Nanobody substitutions against a haloarchaeal peroxiredoxin

The target was a thioredoxin-dependent peroxiredoxin from Halobacteria, possibly a single domain of it: MTMGETIPDFTLTGAKGTEIREFTLSSVAGDRPALLVFYIYDYSPVCETQICEINDSEWLMFNDDVTVLGISTDGPYSHRQFIADEDITYPLLSDGDLTVYEACGMTEDGADGAPEPKRGLVIVDGSRTVRYRWQPDDNWDAWDTAKMRETYDVLAALSSA

The starting nanobody, numbered sequentially along the chain, was: QVQLVESGGGLVQAGDSLRLSCAASGLTFSSYLLGWFRQAPGREREFVASISLKNTPKYGTDSVKGRFAISRDNAKNTMYLQMNSLKPEDTAVYYCAAKDTYYDSDNLVYWGQGTQVTVSS

Here is the predicted structure of the unmutated complex.
């Protein structure tokens, strides 16, 4: 999936606060842009830093013109505990089958040719068209704080349109 | 029908203290991320403080940190901002905000109407 392409709608089980339920992108986002935060594991240090820095962005968290969803391979009970431990204020969704990862171009070929998940960010607009995409060179590269400014600029432009 | 109502603003002298309150109806604060923002004339709205569901506070700038304290009382469905050692640059309209962190309700953020704080030198 590349810039300017449309992603399909999706439904995943996830956690928000203490509630485990299904989340559908079109229902949660409506006509608003969505920041999809792809990561690998709830408690890995690199992924934890990414998730927590996004959670610390007060502009983003208090912006009702933007939807934020985290997506990882973990199950929803891991998400619920991670949310509780780190005080996360946005939903964390479970894509253990990599279906949404693949639809968003967030996979790479593993050693045996089977897909493996990639960490990164995707911003889609209200029509689910990709407007921003970023991935580190290696999943375990340190979180780059400059990405907060990049996502801010893209989301602000989309919210003001 | 959700309403957030700020109170406790007013005109004070530099060095004084004020305590702002934000009372909610139509929602239960215990499941919300809560915050205070302020806006002075001709300036963009500025983040002042937030408090998480676990009562962990965060503050916007170093000049606010150490002078202001955010708290909540979930039993009273009320949030507070204690503002100490007020300075003329604290003059602004102060807004409370609440973001739903439990429900899939379009990621709505509720805002109050604002309360004026004026600090004379």
């Amino acid at each position: 999936m590349t810039m300017g392409e449309t992603i399909p709608d999706f439904t995943l089980t996830g956690a928000k606060g203490t509630e485990i339920r299904e989340f559908t992108l079109s229902s949660v986002a409506g006509d608003r842009p969505a920041l999809l935060v792809f990561y690998i594991y709830d408690y890995s240090p690199v992924c934890e830093t990414q998730i927590c820095e996004i959670n610390d962005s007060e502009w983003l968290m208090f912006n009702d013109d933007v939807t934020v969803l985290g997506i990882s391979t973990d199950g929803p009970y891991s998400h619920r505990q991670f949310i509780a431990d780190e005080d996360i204020t946005y939903p964390l969704l479970s894509d253990g089958d990599l279906t949404v990862y693949e639809a968003c171009g967030m996979t790479e070929d593993g050693a045996d040719g089977a897909p493996e998940p990639k960490r990164g960010l995707v911003i889609v607009d209200g029509s689910r068209t990709v407007r921003y995409r970023w991935q580190p060179d290696d999943n375990w590269d340190a979180w780059d704080t400059a990405k907060m400014r990049e996502t801010y600029d893209v989301l602000a432009a989309l919210s003001s349109a | 029908q959700v309403q957030l109502v700020e109170s406790g603003g007013g005109l004070v002298q530099a060095g004084d203290s004020l305590r702002l309150s934000c009372a909610a109806s139509g929602l239960t604060f215990s499941s919300y991320l809560l915050g205070w923002f302020r806006q002075a004339p001709g300036r963009e709205r500025e983040f002042v403080a937030s408090i998480s569901l676990k009562n962990t506070p965060k503050y916007g700038t170093d000049s606010v940190k150490g002078r202001f304290a955010i708290s909540r009382d979930n039993a009273k469905n009320t949030m507070y901002l204690q503002m100490n050692s007020l300075k003329p640059e604290d003059t602004a309209v102060y807004y409370c905000a609440a973001k739903d962190t439990y429900y899939d309700s379009d990621n709505l953020v509720y805002w109050g109407q604002g309360t004026q704080v004026t600090v004379s030198s």

All structures and effects described here are model predictions, and none was tested experimentally.

1. The first variant was L33->E/G35->Y, in CDR1. L33 lay against the target's F62 and T89, and G35 just grazed F62. Predicted affinity was far lower, and no reliable complex emerged. A carboxylate beside the phenyl ring would be costly to bury, and a tyrosine may not fit where glycine was, so either could have been responsible.

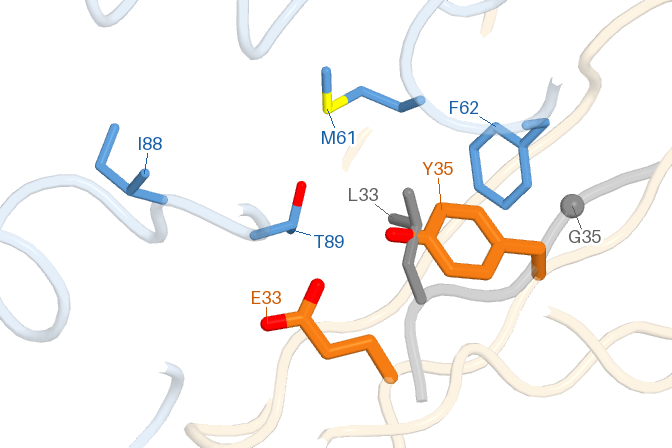
L33->E/G35->Y near target M61, F62, I88 and T89, with old side chains in gray, new ones in orange and target residues in blue. Only one of the repeated predictions is pictured each time, with dashes for its possible hydrogen bonds; the discussion ignores those that don't recur across predictions.

2. L53->K/T56->Y changed two CDR2 residues that only brushed the target's D87. The variant was predicted to impair binding. K53 formed a salt bridge with D87, but Y56 found no lasting contact, and the binder's K54 lost its hydrogen bond to the backbone of target D85. An exposed ion pair often earns little, and this one may not have made up for the disturbance beside it.

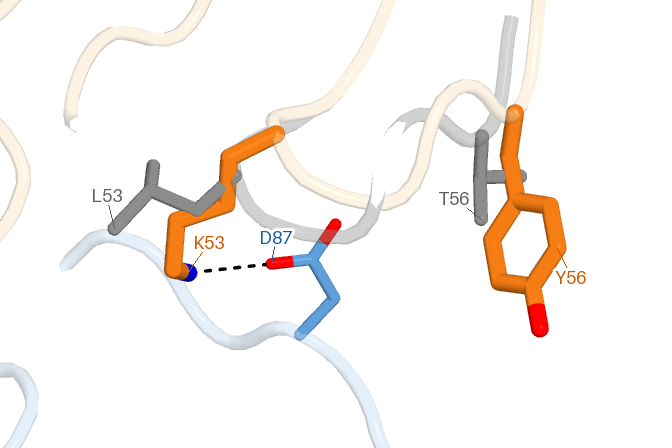
L53->K/T56->Y beside target D87.

3. In CDR3, K99->R/D104->S replaced a lysine that rested on target M61 and F62 and hydrogen-bonded to the M61 backbone, along with an aspartate at the fringe of target K16 and R21. Predicted binding was essentially unchanged. R99 kept its hold on M61 and reached the backbone of L60 but left F62, while S104 had no steady partner. The binder's S50 also lost its hydrogen bond to target E58. Gains and losses perhaps cancelled, and the starting design remained the running best.

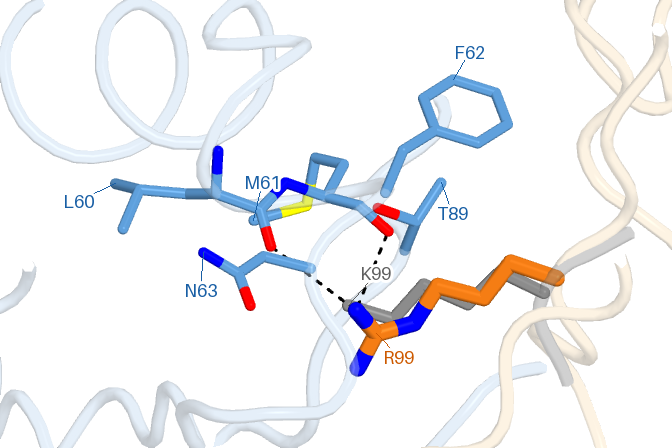
K99->R with target L60, M61, F62, N63 and T89.

4. Y102->M/V109->Y altered two CDR3 packing residues: Y102 lay on target G17 and T18, and V109 on F62 and D64. By the model, this variant was much less likely to bind, and it had no dependable pose. Tyrosine may have been too large for the valine's place beside F62, although the methionine could also have contributed.

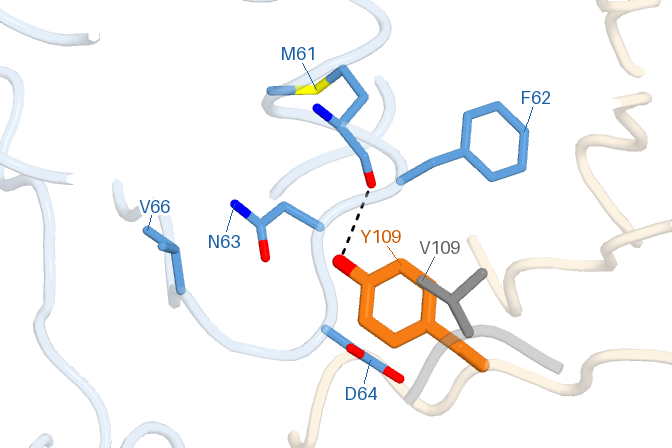
V109->Y with target M61, F62, N63, D64 and V66.

5. Next came T101->V/L108->K, also in CDR3. T101 made a main-chain hydrogen bond with target G17 and leaned on T89, while L108 was in marginal contact with D64. Predicted binding was improved, and the variant became the running best. V101 kept the threonine's contacts and K108 stayed peripheral; elsewhere, the binder's S50 lost its bond to target E58 and K99 came off F62. The contacts did not explain the gain. Swapping a hydroxyl for a methyl may have eased burial against T89, or the lysine may have suited this acidic target.

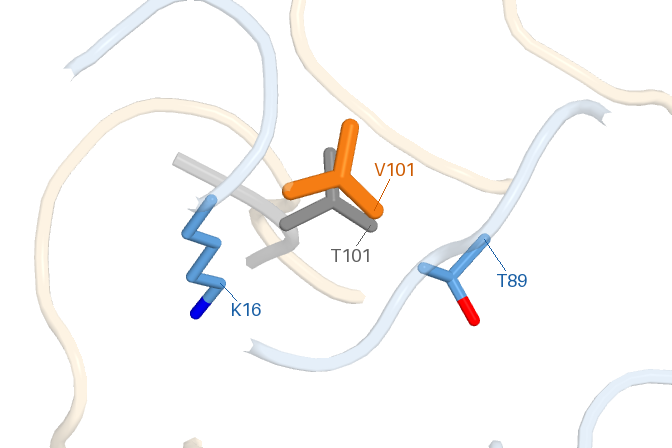
T101->V with target K16 and T89.

6. S52->T/V101->G changed the CDR2 serine that hydrogen-bonded to target D87 and the new valine on G17 and T89. The result was expected to be a weaker binder. T52 preserved the bond to D87 and added some packing. G101, however, lost both of the valine's contacts and merely skimmed target K16, and the binder's Y102 slipped off T18. The likelier cause was the glycine, which removed a packing surface and could have loosened the loop.

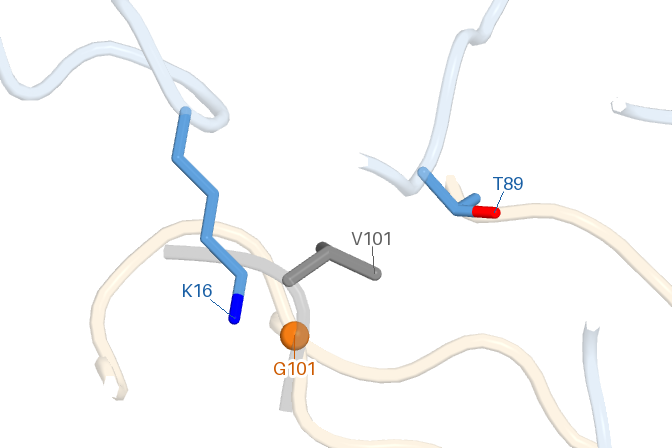
V101->G with target K16 and T89.

7. G35->I/D106->N involved two lightly engaged residues, G35 near target F62 and D106, in CDR3, near V28 and R32. Predicted affinity fell sharply, and the model could not place the nanobody with confidence. The amide was a modest change, though it removed a charge near R32. I suspect the isoleucine more, since this was the second variant to put bulk at position 35 and lose its pose.

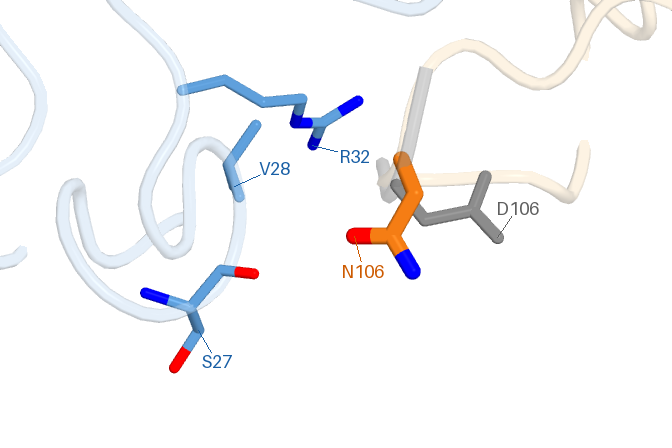
D106->N with target S27, V28 and R32.

8. L33->F changed only the leucine that sat on target F62 and T89. Predicted binding was reduced. F33 kept T89 but no longer packed against F62. The binder's K99 now touched both of those residues, while D104 lost a backbone hydrogen bond to target K16. The rigid ring apparently fitted this space less well than a branched aliphatic side chain.

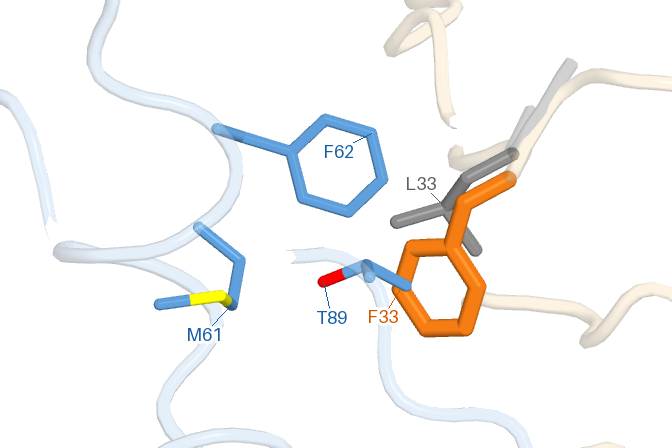
L33->F with target M61, F62 and T89.

9. Y102->I replaced the CDR3 tyrosine lying over the target's G17 and T18. Predicted affinity was much higher, and this became the running best. I102 packed against E19 and made a backbone hydrogen bond to R21, both strand residues of the target, and the binder's V109 gained a backbone bond to target D64. As a lone substitution, it could take the credit. The compact, β-branched side chain probably favored an extended backbone and let CDR3 settle against the strand.

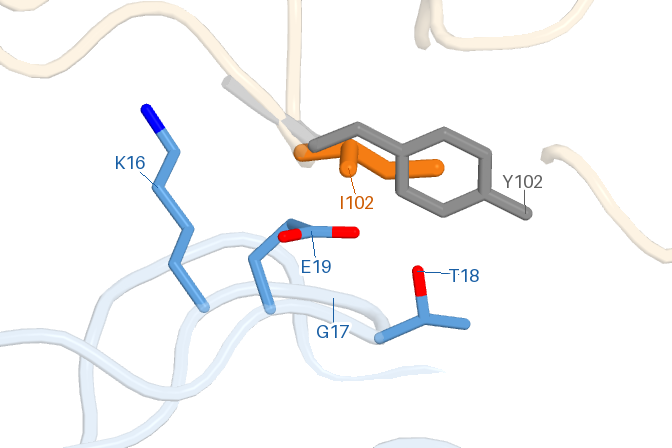
Y102->I with target K16, G17, T18 and E19.

10. G35->I/S52->R combined a substitution at the glycine bordering target F62 with one at the serine bonded to D87. The variant was expected to be a far weaker binder and gave no credible complex. Arginine could complement D87 in charge but may have been too long for the serine's place. Every variant that enlarged G35 had now lost its pose, suggesting little room there, though none changed it alone.

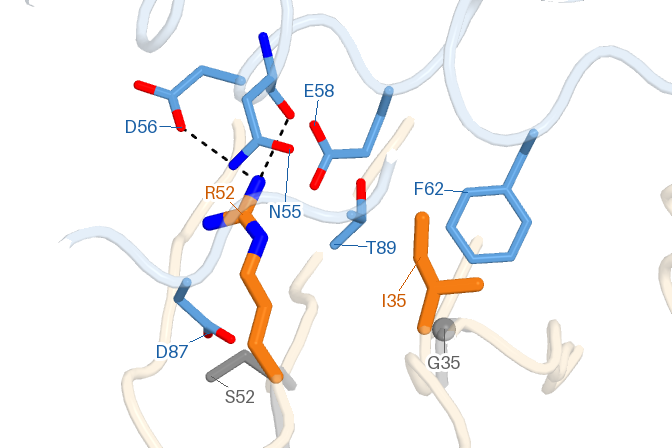
G35->I/S52->R with target N55, D56, E58, F62, D87 and T89.

11. K99->R/D104->S returned, now alongside V101, I102 and K108. Here K99 packed on target M61 and bonded to its backbone, and D104 made a backbone hydrogen bond to K16. The pair was predicted to improve binding and joined the running best. R99 retained M61 and hydrogen-bonded to both the side chain and backbone of T89, despite coming near the like-charged target K16. S104 bonded to K16 and, through its backbone, to R21. The binder's N107 gained packing on target D64, although S105, D106 and N107 lost hydrogen bonds to target R21, R32 and N63, respectively. Since the same pair had been neutral in variant 3, the intervening CDR3 substitutions had probably brought new partners within reach.

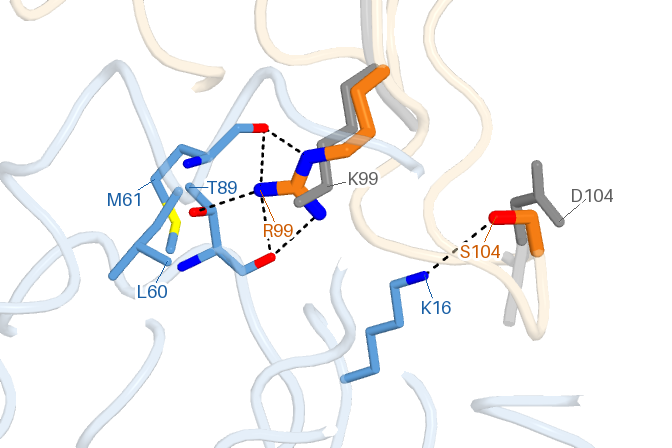
K99->R/D104->S with target K16, L60, M61 and T89.

12. S52->N/I102->A changed the serine bonded to target D87 and the isoleucine engaging E19 and R21. Predicted binding was greatly reduced. N52 still bonded to D87, whereas A102 lost the packing and the backbone bond and only grazed K16 and E19. That pointed mainly to the alanine. Position 102 seemed to need enough side chain to seat the loop, so simply being smaller than tyrosine was insufficient.

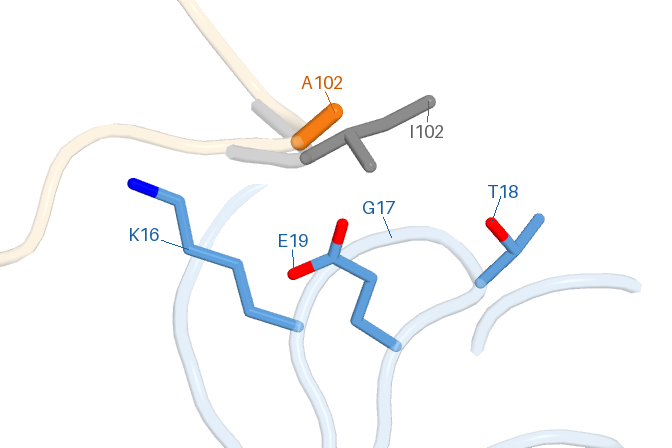
I102->A with target K16, G17, T18 and E19.

13. A97->L/R99->G altered the CDR3 alanine that rested on target F62 and the arginine bridging M61 and T89. By the model, the variant was far less likely to bind, with no trustworthy pose. Leucine could have crowded F62, and glycine removed the side chain behind the arginine's hydrogen bonds. Either might have been enough.

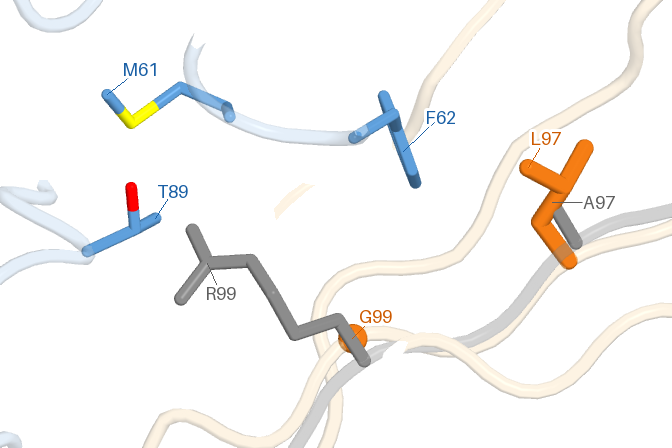
A97->L/R99->G with target M61, F62 and T89.

14. N107->T replaced a CDR3 asparagine that packed against target D64 and hydrogen-bonded to the backbone of V66. Predicted affinity was lower. T107 bonded to the D64 backbone instead and packed on T67, while the binder's V109 lost its own backbone bond to D64. The shorter threonine presumably could not reproduce the amide's reach, and its new arrangement seems to have come at V109's expense.

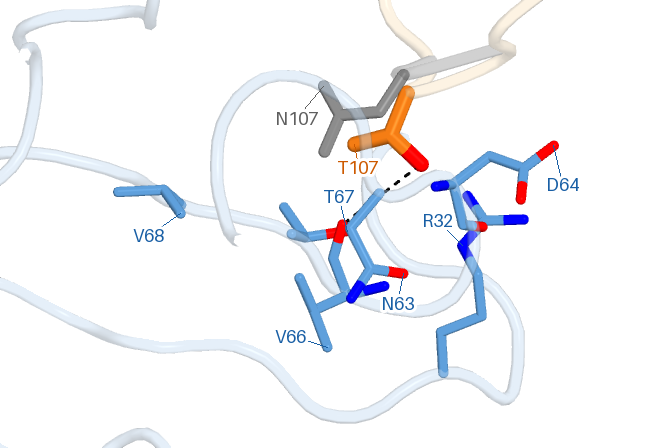
N107->T with target R32, N63, D64, V66, T67 and V68.

15. L33->A/D100->N changed the leucine on target F62 and T89, and a CDR3 aspartate whose backbone bonded to K16. The variant was predicted to impair binding severely. A33 left T89 and scarcely reached F62, while N100 kept the backbone bond. In the binder, R99 lost its bonds to target T89 and I102 came off target E19. A new salt bridge from binder K58 to target E58 and new bonds from binder S104 to E19 did not compensate. A cavity at position 33 was a plausible cause, as was the loss of negative charge near K16.

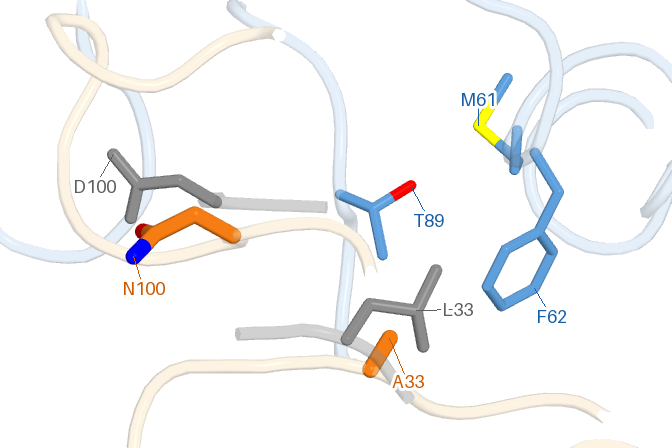
L33->A/D100->N with target M61, F62 and T89.

16. L53->V shortened a CDR2 residue on the margin of target D87. Predicted binding stayed about the same, and the leucine was retained. V53 was just as peripheral. Farther away, the binder's N107 gained a bond to the backbone of target N63, and I102 lost its packing on E19. The side chain at 53 apparently contributed little.

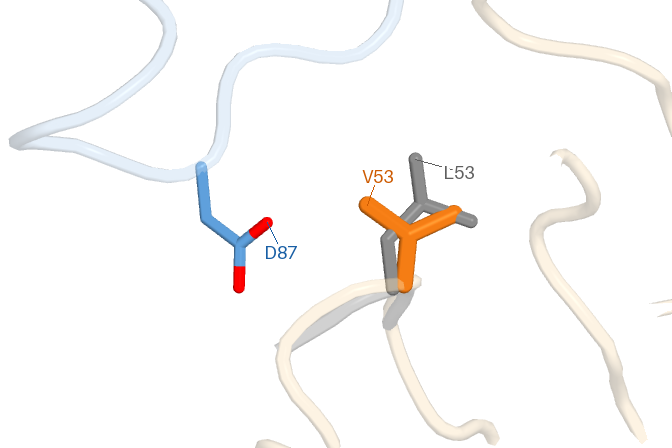
L53->V beside target D87.

17. D100->W replaced the aspartate with the backbone bond to target K16. This variant was expected to be a much weaker binder. W100 hardly touched K16, and its neighbors suffered too: R99 lost its bonds to target T89, and I102 its backbone bond to R21. Both variants lacking D100 had broken the link between R99 and T89, so the aspartate may have helped to organize CDR3 or to offset the charges of binder R99 and target K16.

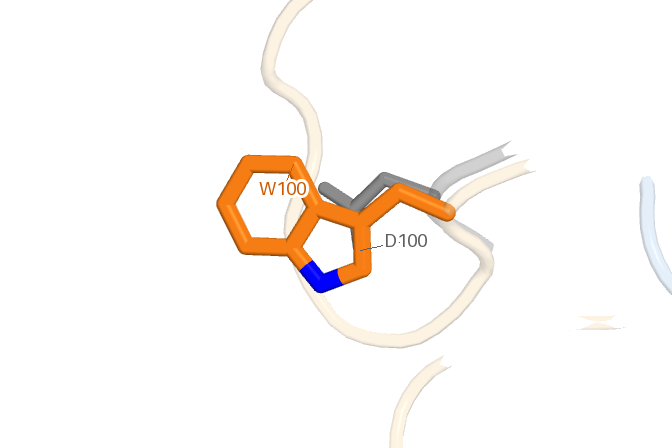
D100->W, with no target residue close enough to be drawn.

The best design overall was variant 11, carrying K99->R/T101->V/Y102->I/D104->S/L108->K. Its predicted affinity was far higher than that of the starting design, and its interface was modelled with confidence.

Its sequence was: QVQLVESGGGLVQAGDSLRLSCAASGLTFSSYLLGWFRQAPGREREFVASISLKNTPKYGTDSVKGRFAISRDNAKNTMYLQMNSLKPEDTAVYYCAARDVIYSSDNKVYWGQGTQVTVSS

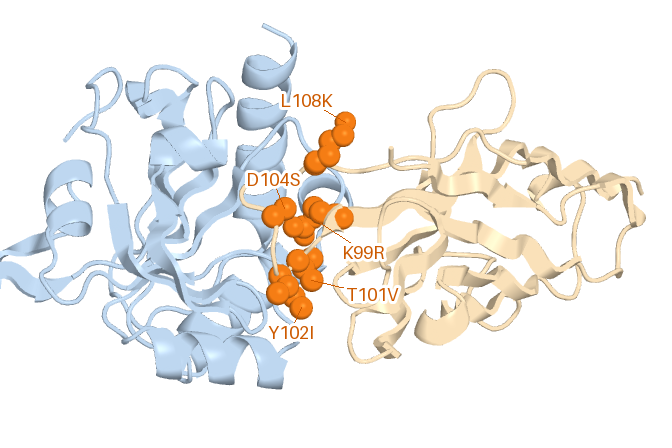
The final complex, with the target in pale blue, the binder in pale orange and the side chains that differ from the start as orange spheres.

The predictions favored a close, largely nonpolar fit around the target's F62, supplied by the binder's L33, F37, S50, A97 and V109. Leucine did better than phenylalanine at 33, and the variant with alanine there fared badly. Variants that enlarged G35, A97 or V109 lost their pose, always with a second substitution present, so added bulk around F62 looked best avoided.

Along the target's K16 to R21 segment, the model favored a CDR3 able to make backbone hydrogen bonds, with aspartate at 100, β-branched hydrophobic residues at 101 and 102, and serine at 104. Isoleucine at 102 gave the clearest single gain. In that setting, arginine at 99 linked target M61 and T89, and asparagine suited 107 beside target D64 and V66. Tryptophan at 100 was disfavored, as were variants that stripped the side chains from 99, 101 or 102.

At the acidic edge, the favored design kept a small hydrogen-bonding residue at 52 for target D87, with binder K54 against target A84 and D87 and binder K58 paired with target D56. Extra salt bridges did not ensure better predicted binding, and the gains all came from CDR3 substitutions that left the nonpolar cradle around F62 in place.